The binder covers a mostly helical face of the regulatory protein RecX from Bacteroidota, where lysines and arginines lie among nonpolar side chains. All the structures and outcomes here come from computation, and none has been measured.

The target sequence is MPARNDLQKWALEMERFCAYQERSTYEIVVKLNRKKVDKEHINDIISHLKANNFLNEPRFVEAYVRGKCNIKGWGPHKIKAGLKAHKISEELIKSGLGNLKLTDQTQLLNAWLNKKRAALRNEPEGPKKTAKIIRFLLSKGFEMPAIMDLVKTS

The starting binder is VSLAEVLFDDDDDDDDDDDDDEAGRDADRENKRYIRKELARFASYFFTHGDFETGRIIFRALLSAL

Computed backbone of the complex, before any changes:
């Protein structure tokens, strides 16, 4: 009843947490650390969640990449930064980002450029305006060569 | 308002749970470091290749990122 009942309670809470949406192992660790669960019990809960398919990092990565790209319009570097913050391995990050299509990323970058130019319509042309545009597109996670190529041709 | 919109529009914290955005803060710090690194690298590239106008534009963006 003492520690075993608490372990079952925490495991059930984490099952519901995973059922709500795909989770990283890191999110489970953070949640359980806030509840003062010791490391051995945290490891046991993680093993349980993985064995019963509540927790799966490849599924998390696929959902994360798709969601950030399609809903938030993030470029690959910002998505990578987010996955690193979730302590996802470099191998799995590379695999997940490898599913992004270049043509979709180019279309997204163009859409952000058009939106930012419209927002800056009243600002005079010149280096200050161009600097704001470049910084904005970098902040969305796109790479400098692609940004410069697009800004120069349009 | 437009300056605040530009700066805060770049801070895209979309985690659903307001109580737990530690990963979001780490991602934001990493992204800002990336922005500064890329701006410095490309400003240096254009200065060393004689494209001083482009180099100054990128350097101006770097200064506003510091």
């Amino acid at each position: 009843m003492p520690a075993r009942n608490d372990l079952q309670k925490w495991a059930l809470e984490m099952e519901r947490f995973c059922a709500y949406q795909e989770r990283s192992t890191y999110e489970i660790v953070v949640k359980l650390n806030r509840k003062k669960v010791d490391k051995e019990h945290i490891n046991d809960i993680i093993s349980h969640l993985k064995a019963n398919n509540f927790l799966n990092e490849p599924r998390f990565v696929e959902a994360y990449v798709r969601g950030k790209c399609n809903i938030k319009g993030w470029g690959p570097h910002k998505i990578k930064a987010g996955l690193k913050a979730h302590k996802i391995s470099e191998e799995l990050i590379k695999s997940g980002l490898g599913n992004l299509k270049l043509t979709d990323q180019t279309q997204l970058l163009n859409a952000w450029l058009n939106k930012k130019r419209a927002a800056l319509r009243n600002e005079p042309e010149g280096p200050k305006k161009t600097a704001k545009i470049i910084r904005f597109l970098l902040s969305k996670g796109f790479e400098m060569p692609a940004i410069m190529d697009l800004v120069k041709t349009s | 308002v437009s300056l605040a919109e530009v700066l805060f529009d770049d801070d895209d914290d979309d985690d659903d749970d307001d109580d737990d955005d530690e990963a979001g803060r780490d991602a934001d710090r990493e992204n800002k470091r990336y922005i500064r690194k890329e701006l410095a690298r490309f400003a240096s590239y254009f200065f060393t290749h004689g494209d001083f106008e482009t180099g100054r534009i990128i350097f101006r963006a770097l200064l506003s990122a510091l």

Each step makes one or more changes in the current lead, the best binder so far, which at first is this starting design.

Would A23V+Y34N be a setback for the binder? No, the prediction is more like standing still, and neither change is kept. In the binder's second helix, Val23 retains alanine's contacts with target Ala85 and His86 and adds Tyr26. Asn34 gives up tyrosine's packing on target His77 and only grazes Ala81. The binder shifts and gains salt bridges elsewhere, so gains and losses may cancel.

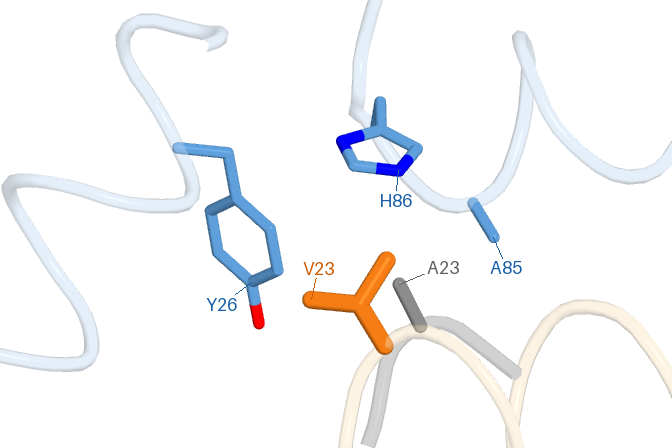
A23V is shown near target Tyr26, Ala85 and His86, with the old side chain gray, the new one orange and target residues blue. Dashes in these pictures mark polar contacts in a single prediction; the description keeps to bonds found in a majority of the models.

Does A27I damage the interface? No, predicted binding benefits greatly, and this becomes the current lead. The binder's Ala27, also in the second helix, rests on target Ala81, whereas Ile27 reaches Trp74, Lys78 and Gly82 as the binder repositions. The larger hydrophobic side chain probably fills space that alanine leaves empty.

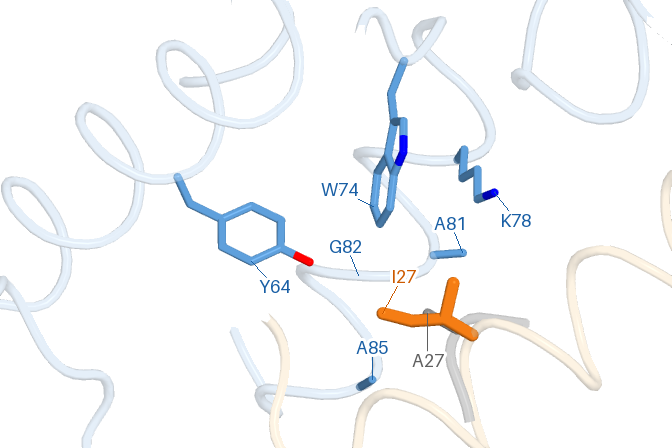
A27I is shown with target Trp74, Lys78, Ala81 and Gly82.

What should we expect from A23D? Binding is likely impaired, so the current lead stays. The binder's Ala23 now only brushes target Ala85 and His86, while Asp23 presses on Ala85 in a shifted pose. A carboxylate against a methyl group may lose water without gaining a polar partner.

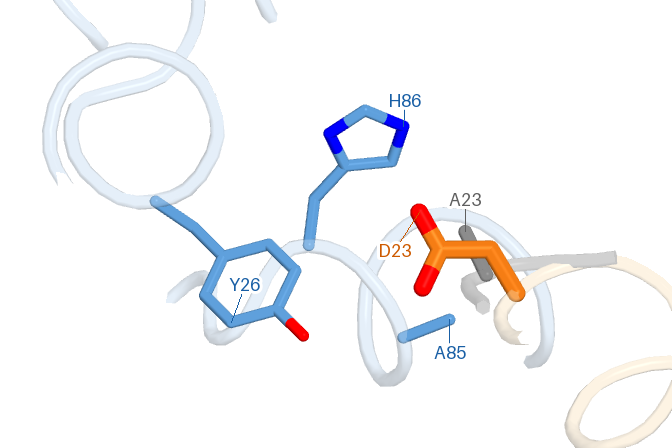
A23D is shown near target Tyr26, Ala85 and His86.

Would the Y34H variant bind less well than the current lead? Yes, far less well by prediction, and it is dropped. The binder's Tyr34 now packs against target His77 and Leu138 and hydrogen-bonds to the backbone of Phe142. Histidine is probably too short to do all this, though the variant has no reliable placement to inspect.

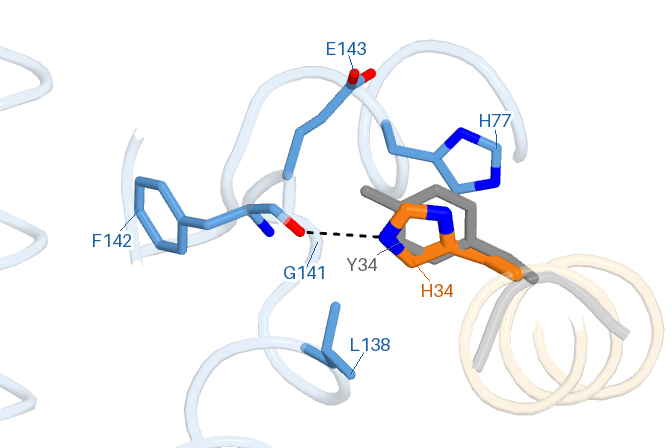
Y34H is shown with target His77, Leu138 and Phe142.

Does Y34N on its own improve on the current lead? No, predicted binding declines sharply, and the tyrosine stays. The binder's Asn34 touches target His77 but loses Leu138 and the Phe142 hydrogen bond, and the pose moves. This same change passes quietly alongside A23V in the starting design, perhaps because the tyrosine there has only His77 to lose.

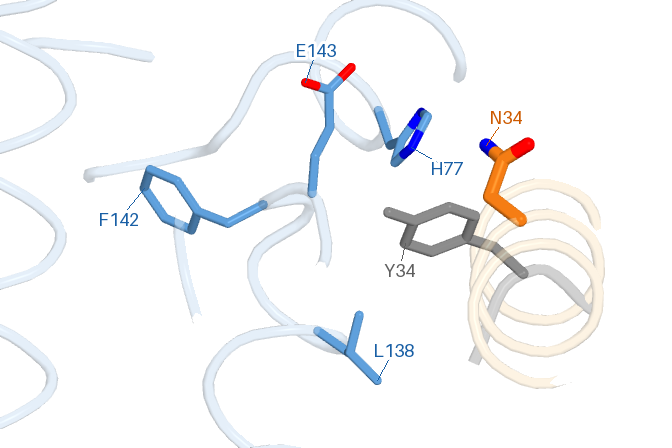
Y34N is shown with target His77, Leu138 and Phe142.

Would the binder do better or worse after D19V+E38Y? Much worse, the prediction says, and both changes are discarded. In the binder's acidic loop, Asp19 hydrogen-bonds to target Tyr64 and His86 and pairs with Lys68, which a valine side chain cannot do. Tyrosine also adds bulk where the binder's Glu38 meets target Leu138. No dependable pose emerges, and either change could be responsible.

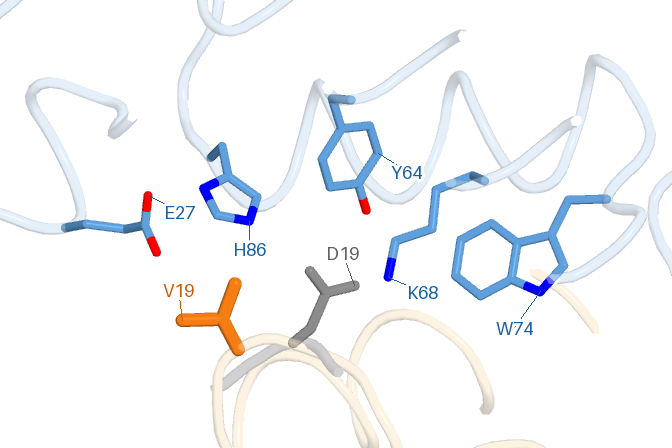
D19V, laid onto the earlier design's pose, is shown near target Tyr64, Lys68 and His86.

Would N31D be a step backward? Yes, predicted binding worsens greatly, so it is not kept. In the second helix, the binder's Asn31 lies against target Lys78 and hydrogen-bonds to the backbone of Ser139. Asp31 forms a salt bridge with Lys78, but the backbone bond disappears and the binder shifts. The amide can donate a hydrogen bond and the carboxylate cannot, which probably matters more here than the new charge pair.

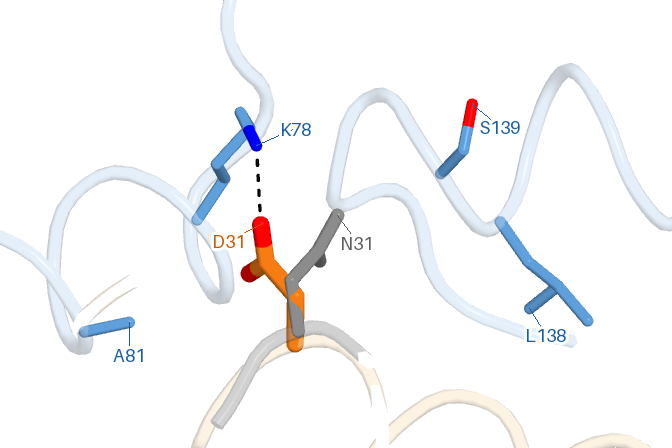
N31D is shown with target Lys78 and Ser139.

Can you tell whether D19E harms the interface? It likely helps binding, and the variant becomes the current lead. The binder's Glu19 keeps aspartate's bonds to target Tyr64, His86 and Lys68 and adds packing on Tyr64. The binder's Asp20 and Ala23 also gain contact with target Tyr26. The extra methylene may let the loop settle more comfortably while preserving its charge.

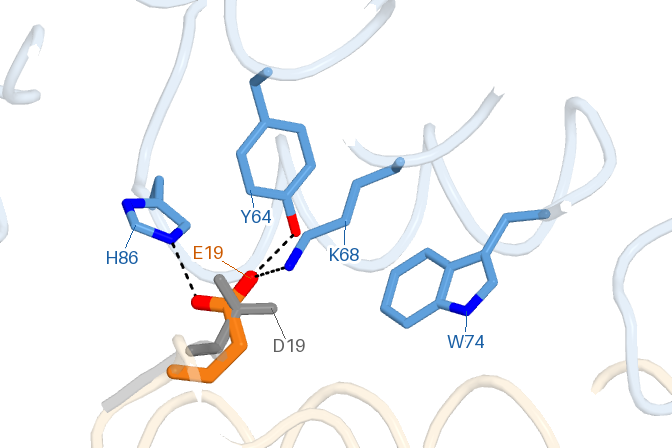
D19E is shown with target Tyr64, Lys68 and His86.

How is E30Y+E38Y expected to compare with the current lead? Binding is likely to be severely impaired, and the pair is set aside. The binder's Glu30 rests on target Ala81, while its Glu38 just skims Leu138 and Met144. The rings may crowd these sites, or the lost negative charge may matter, but without a trustworthy pose the cause stays open.

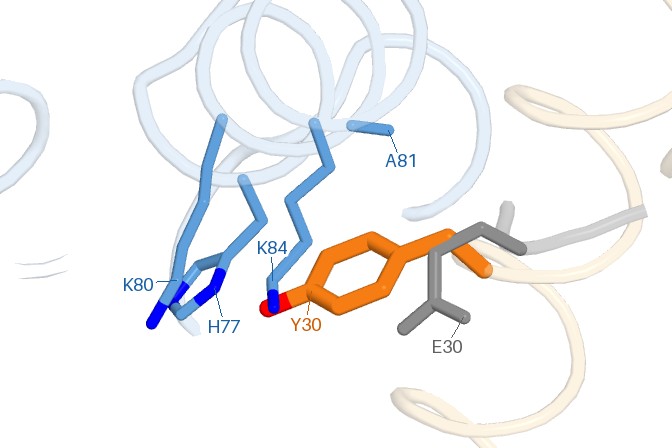
E30Y is shown near target His77, Ala81 and Lys84.

Would D11L+I57Y bind the target less well? No, it is predicted to bind better, and both changes carry forward. In the binder's loop, Asp11 grazes target Phe136 and Leu11 grazes Arg135. In its third helix, Tyr57 keeps isoleucine's contact with target Pro127 and trades Thr130 and Ala131 for Lys128. A flat ring can lie well along proline and a lysine's carbon chain, though neither change is tested alone.

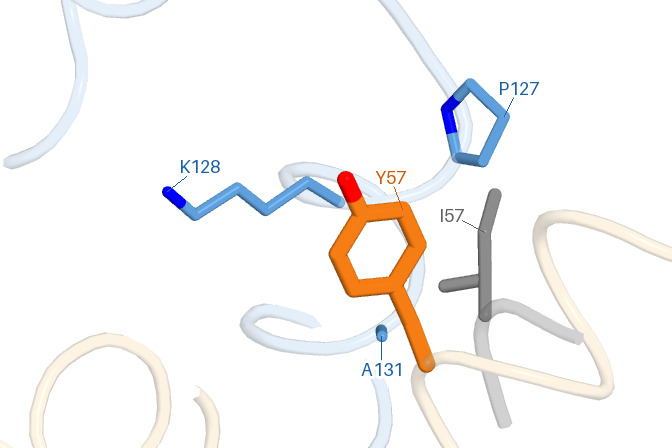
I57Y is shown with target Pro127, Lys128 and Ala131, with the old binder laid onto the new pose.

Compared with the current lead, has I27Y+E30M improved binding? No, the model shows a steep decline, and neither is kept. The binder's Tyr27 leaves isoleucine's site by target Trp74, Gly82 and Ala85, reaching toward Ser139 and hydrogen-bonding to His77. Its Met30 loses glutamate's contact with target Ala81. The pose changes, and the binder's Glu19 and Asp20 lose their hydrogen bonds. The ring may be too large, but the methionine could also contribute.

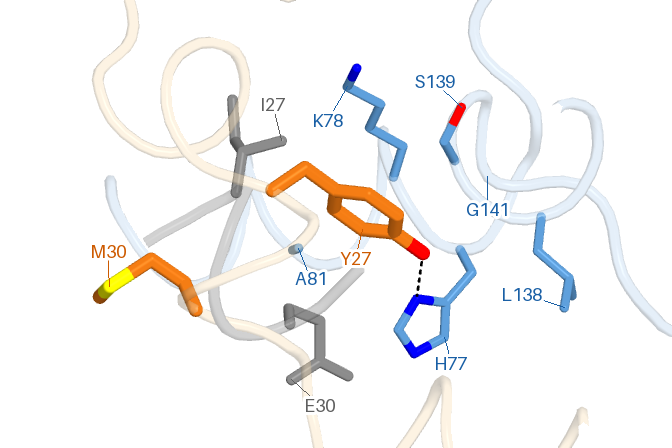
I27Y+E30M is shown with target His77, Lys78, Ala81 and Ser139, with the old binder laid onto the new pose.

Is binding better or worse after E30K+E38A? Far worse in the prediction, with no credible placement, so the current lead stands. The changes replace the binder glutamates that rest on target Ala81 and Leu138. Reversing a charge near target Lys84 could be repulsive, though the alanine's share cannot be separated out.

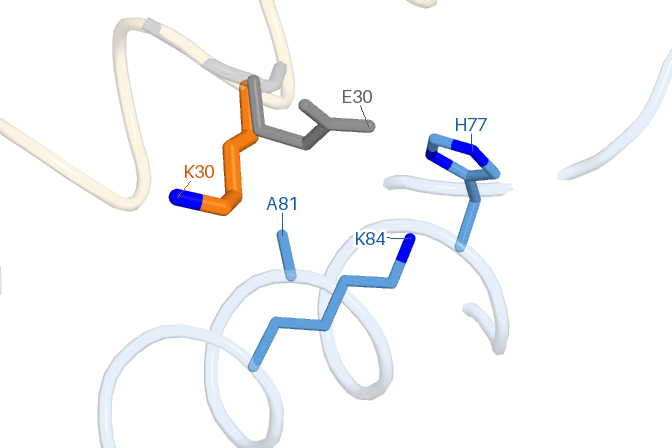
E30K is shown near target His77, Ala81 and Lys84.

Would D12G set the binder back? No, predicted binding stays about level, and the change is not adopted. Neither aspartate nor glycine at this binder loop position holds a lasting contact with the target, so there is probably little to gain or lose.

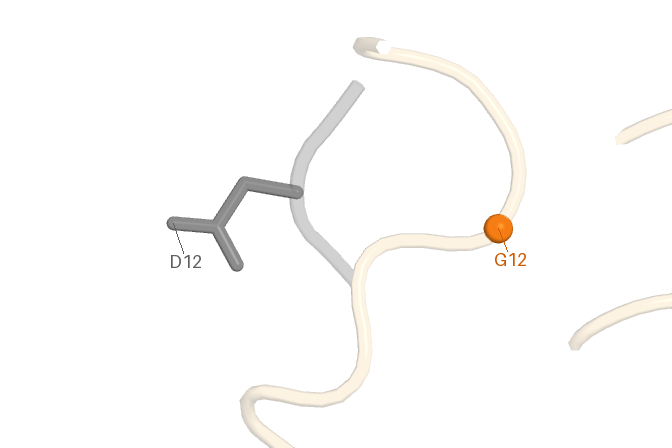
D12G is shown with the old binder laid onto the new pose and no target residue close enough to draw.

Does D26E+I35V+E38G damage the interface? No, binding likely benefits, and all three second-helix changes enter the current lead. The binder's Glu26 keeps the salt bridge to target Lys87 and adds packing on Ala85. Its Val35 stays on target Leu138 and Ser139 but releases Arg135, and its Gly38 barely reaches Leu138 and Met144, where glutamate packs on Leu138. Smaller side chains may seat the helix better, although no single change can claim the gain.

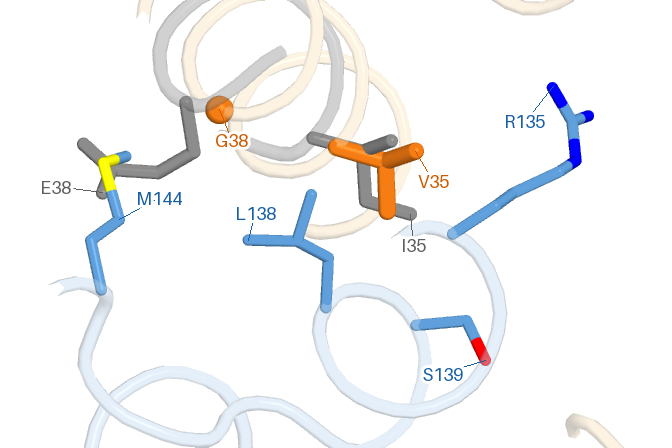
I35V+E38G is shown with target Arg135, Leu138, Ser139 and Met144.

What is the expected outcome of A23V+A61Q? Binding is likely comparable, so the current lead remains. The binder's Val23 adds target His86 to its Tyr26 contact. In the third helix, Gln61 packs on target Ala131 and Arg135 but loses the backbone hydrogen bond from Ala61 to Arg135. The binder's Asp20 swaps target Tyr26 for a salt bridge with Arg34. These exchanges appear to balance.

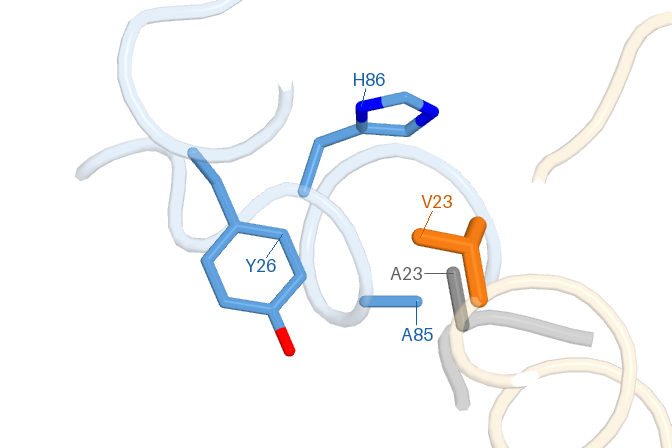
A23V is shown with target Tyr26, Ala85 and His86.

Would G38P+A61L bind less well than the current lead? Yes, much less well according to the model, and it is not kept. The binder's Pro38 packs on target Leu138 and Met144, which glycine only skims, and its Leu61 meets target Ala131 but loses the Arg135 hydrogen bond. The pose shifts, taking the binder's Leu39 and Phe42 off target Leu138. Proline may distort the helix, though the leucine cannot be cleared.

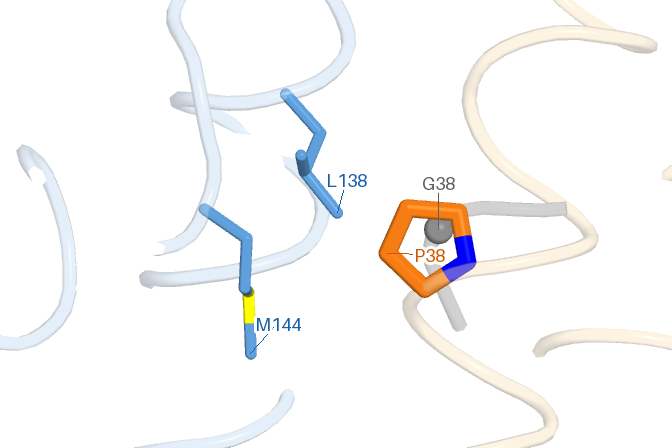
G38P is shown with target Leu138 and Met144.

The best design overall carries D11L+D19E+D26E+A27I+I35V+E38G+I57Y. It has a confidently modelled interface and is predicted to bind far better than the start.

Its sequence is VSLAEVLFDDLDDDDDDDEDDEAGREIDRENKRYVRKGLARFASYFFTHGDFETGRYIFRALLSAL

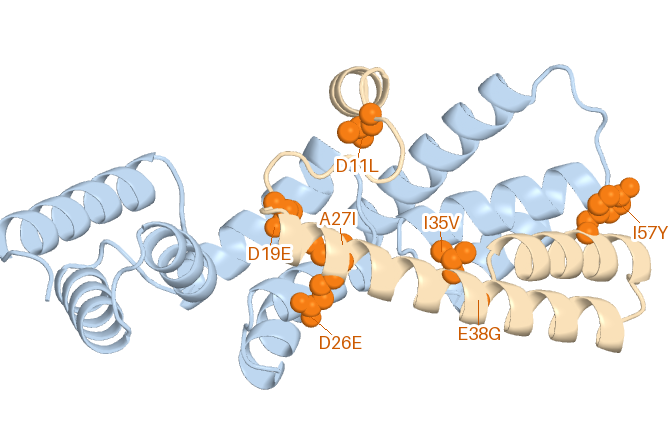
The final complex is shown with the target pale blue, the binder pale orange and the side chains that differ from the start as orange spheres.

For this target, the predictions favor a binder anchored by its second helix. That helix needs a branched hydrophobic side chain like Ile27 against target Trp74 and Gly82, an amide at 31 for the target's Ser139 backbone, and a tyrosine at 34 that spans target His77 and Leu138 and bonds to Phe142. The binder's Val35, Leu39 and Phe42 also cover target Leu138. In the loop, glutamate at 19 best suits target Tyr64, Lys68 and His86. Binder Leu11, Glu26, Val35, Gly38 and Tyr57 are favored only as parts of combinations.

The predictions argue against aspartate at binder positions 23 and 31, and against shortening Tyr34 once it is fully engaged. With less certainty, since these changes come in pairs, they also discourage replacing the binder's Glu30 or placing valine at 19, tyrosine at 27, or tyrosine or proline at 38.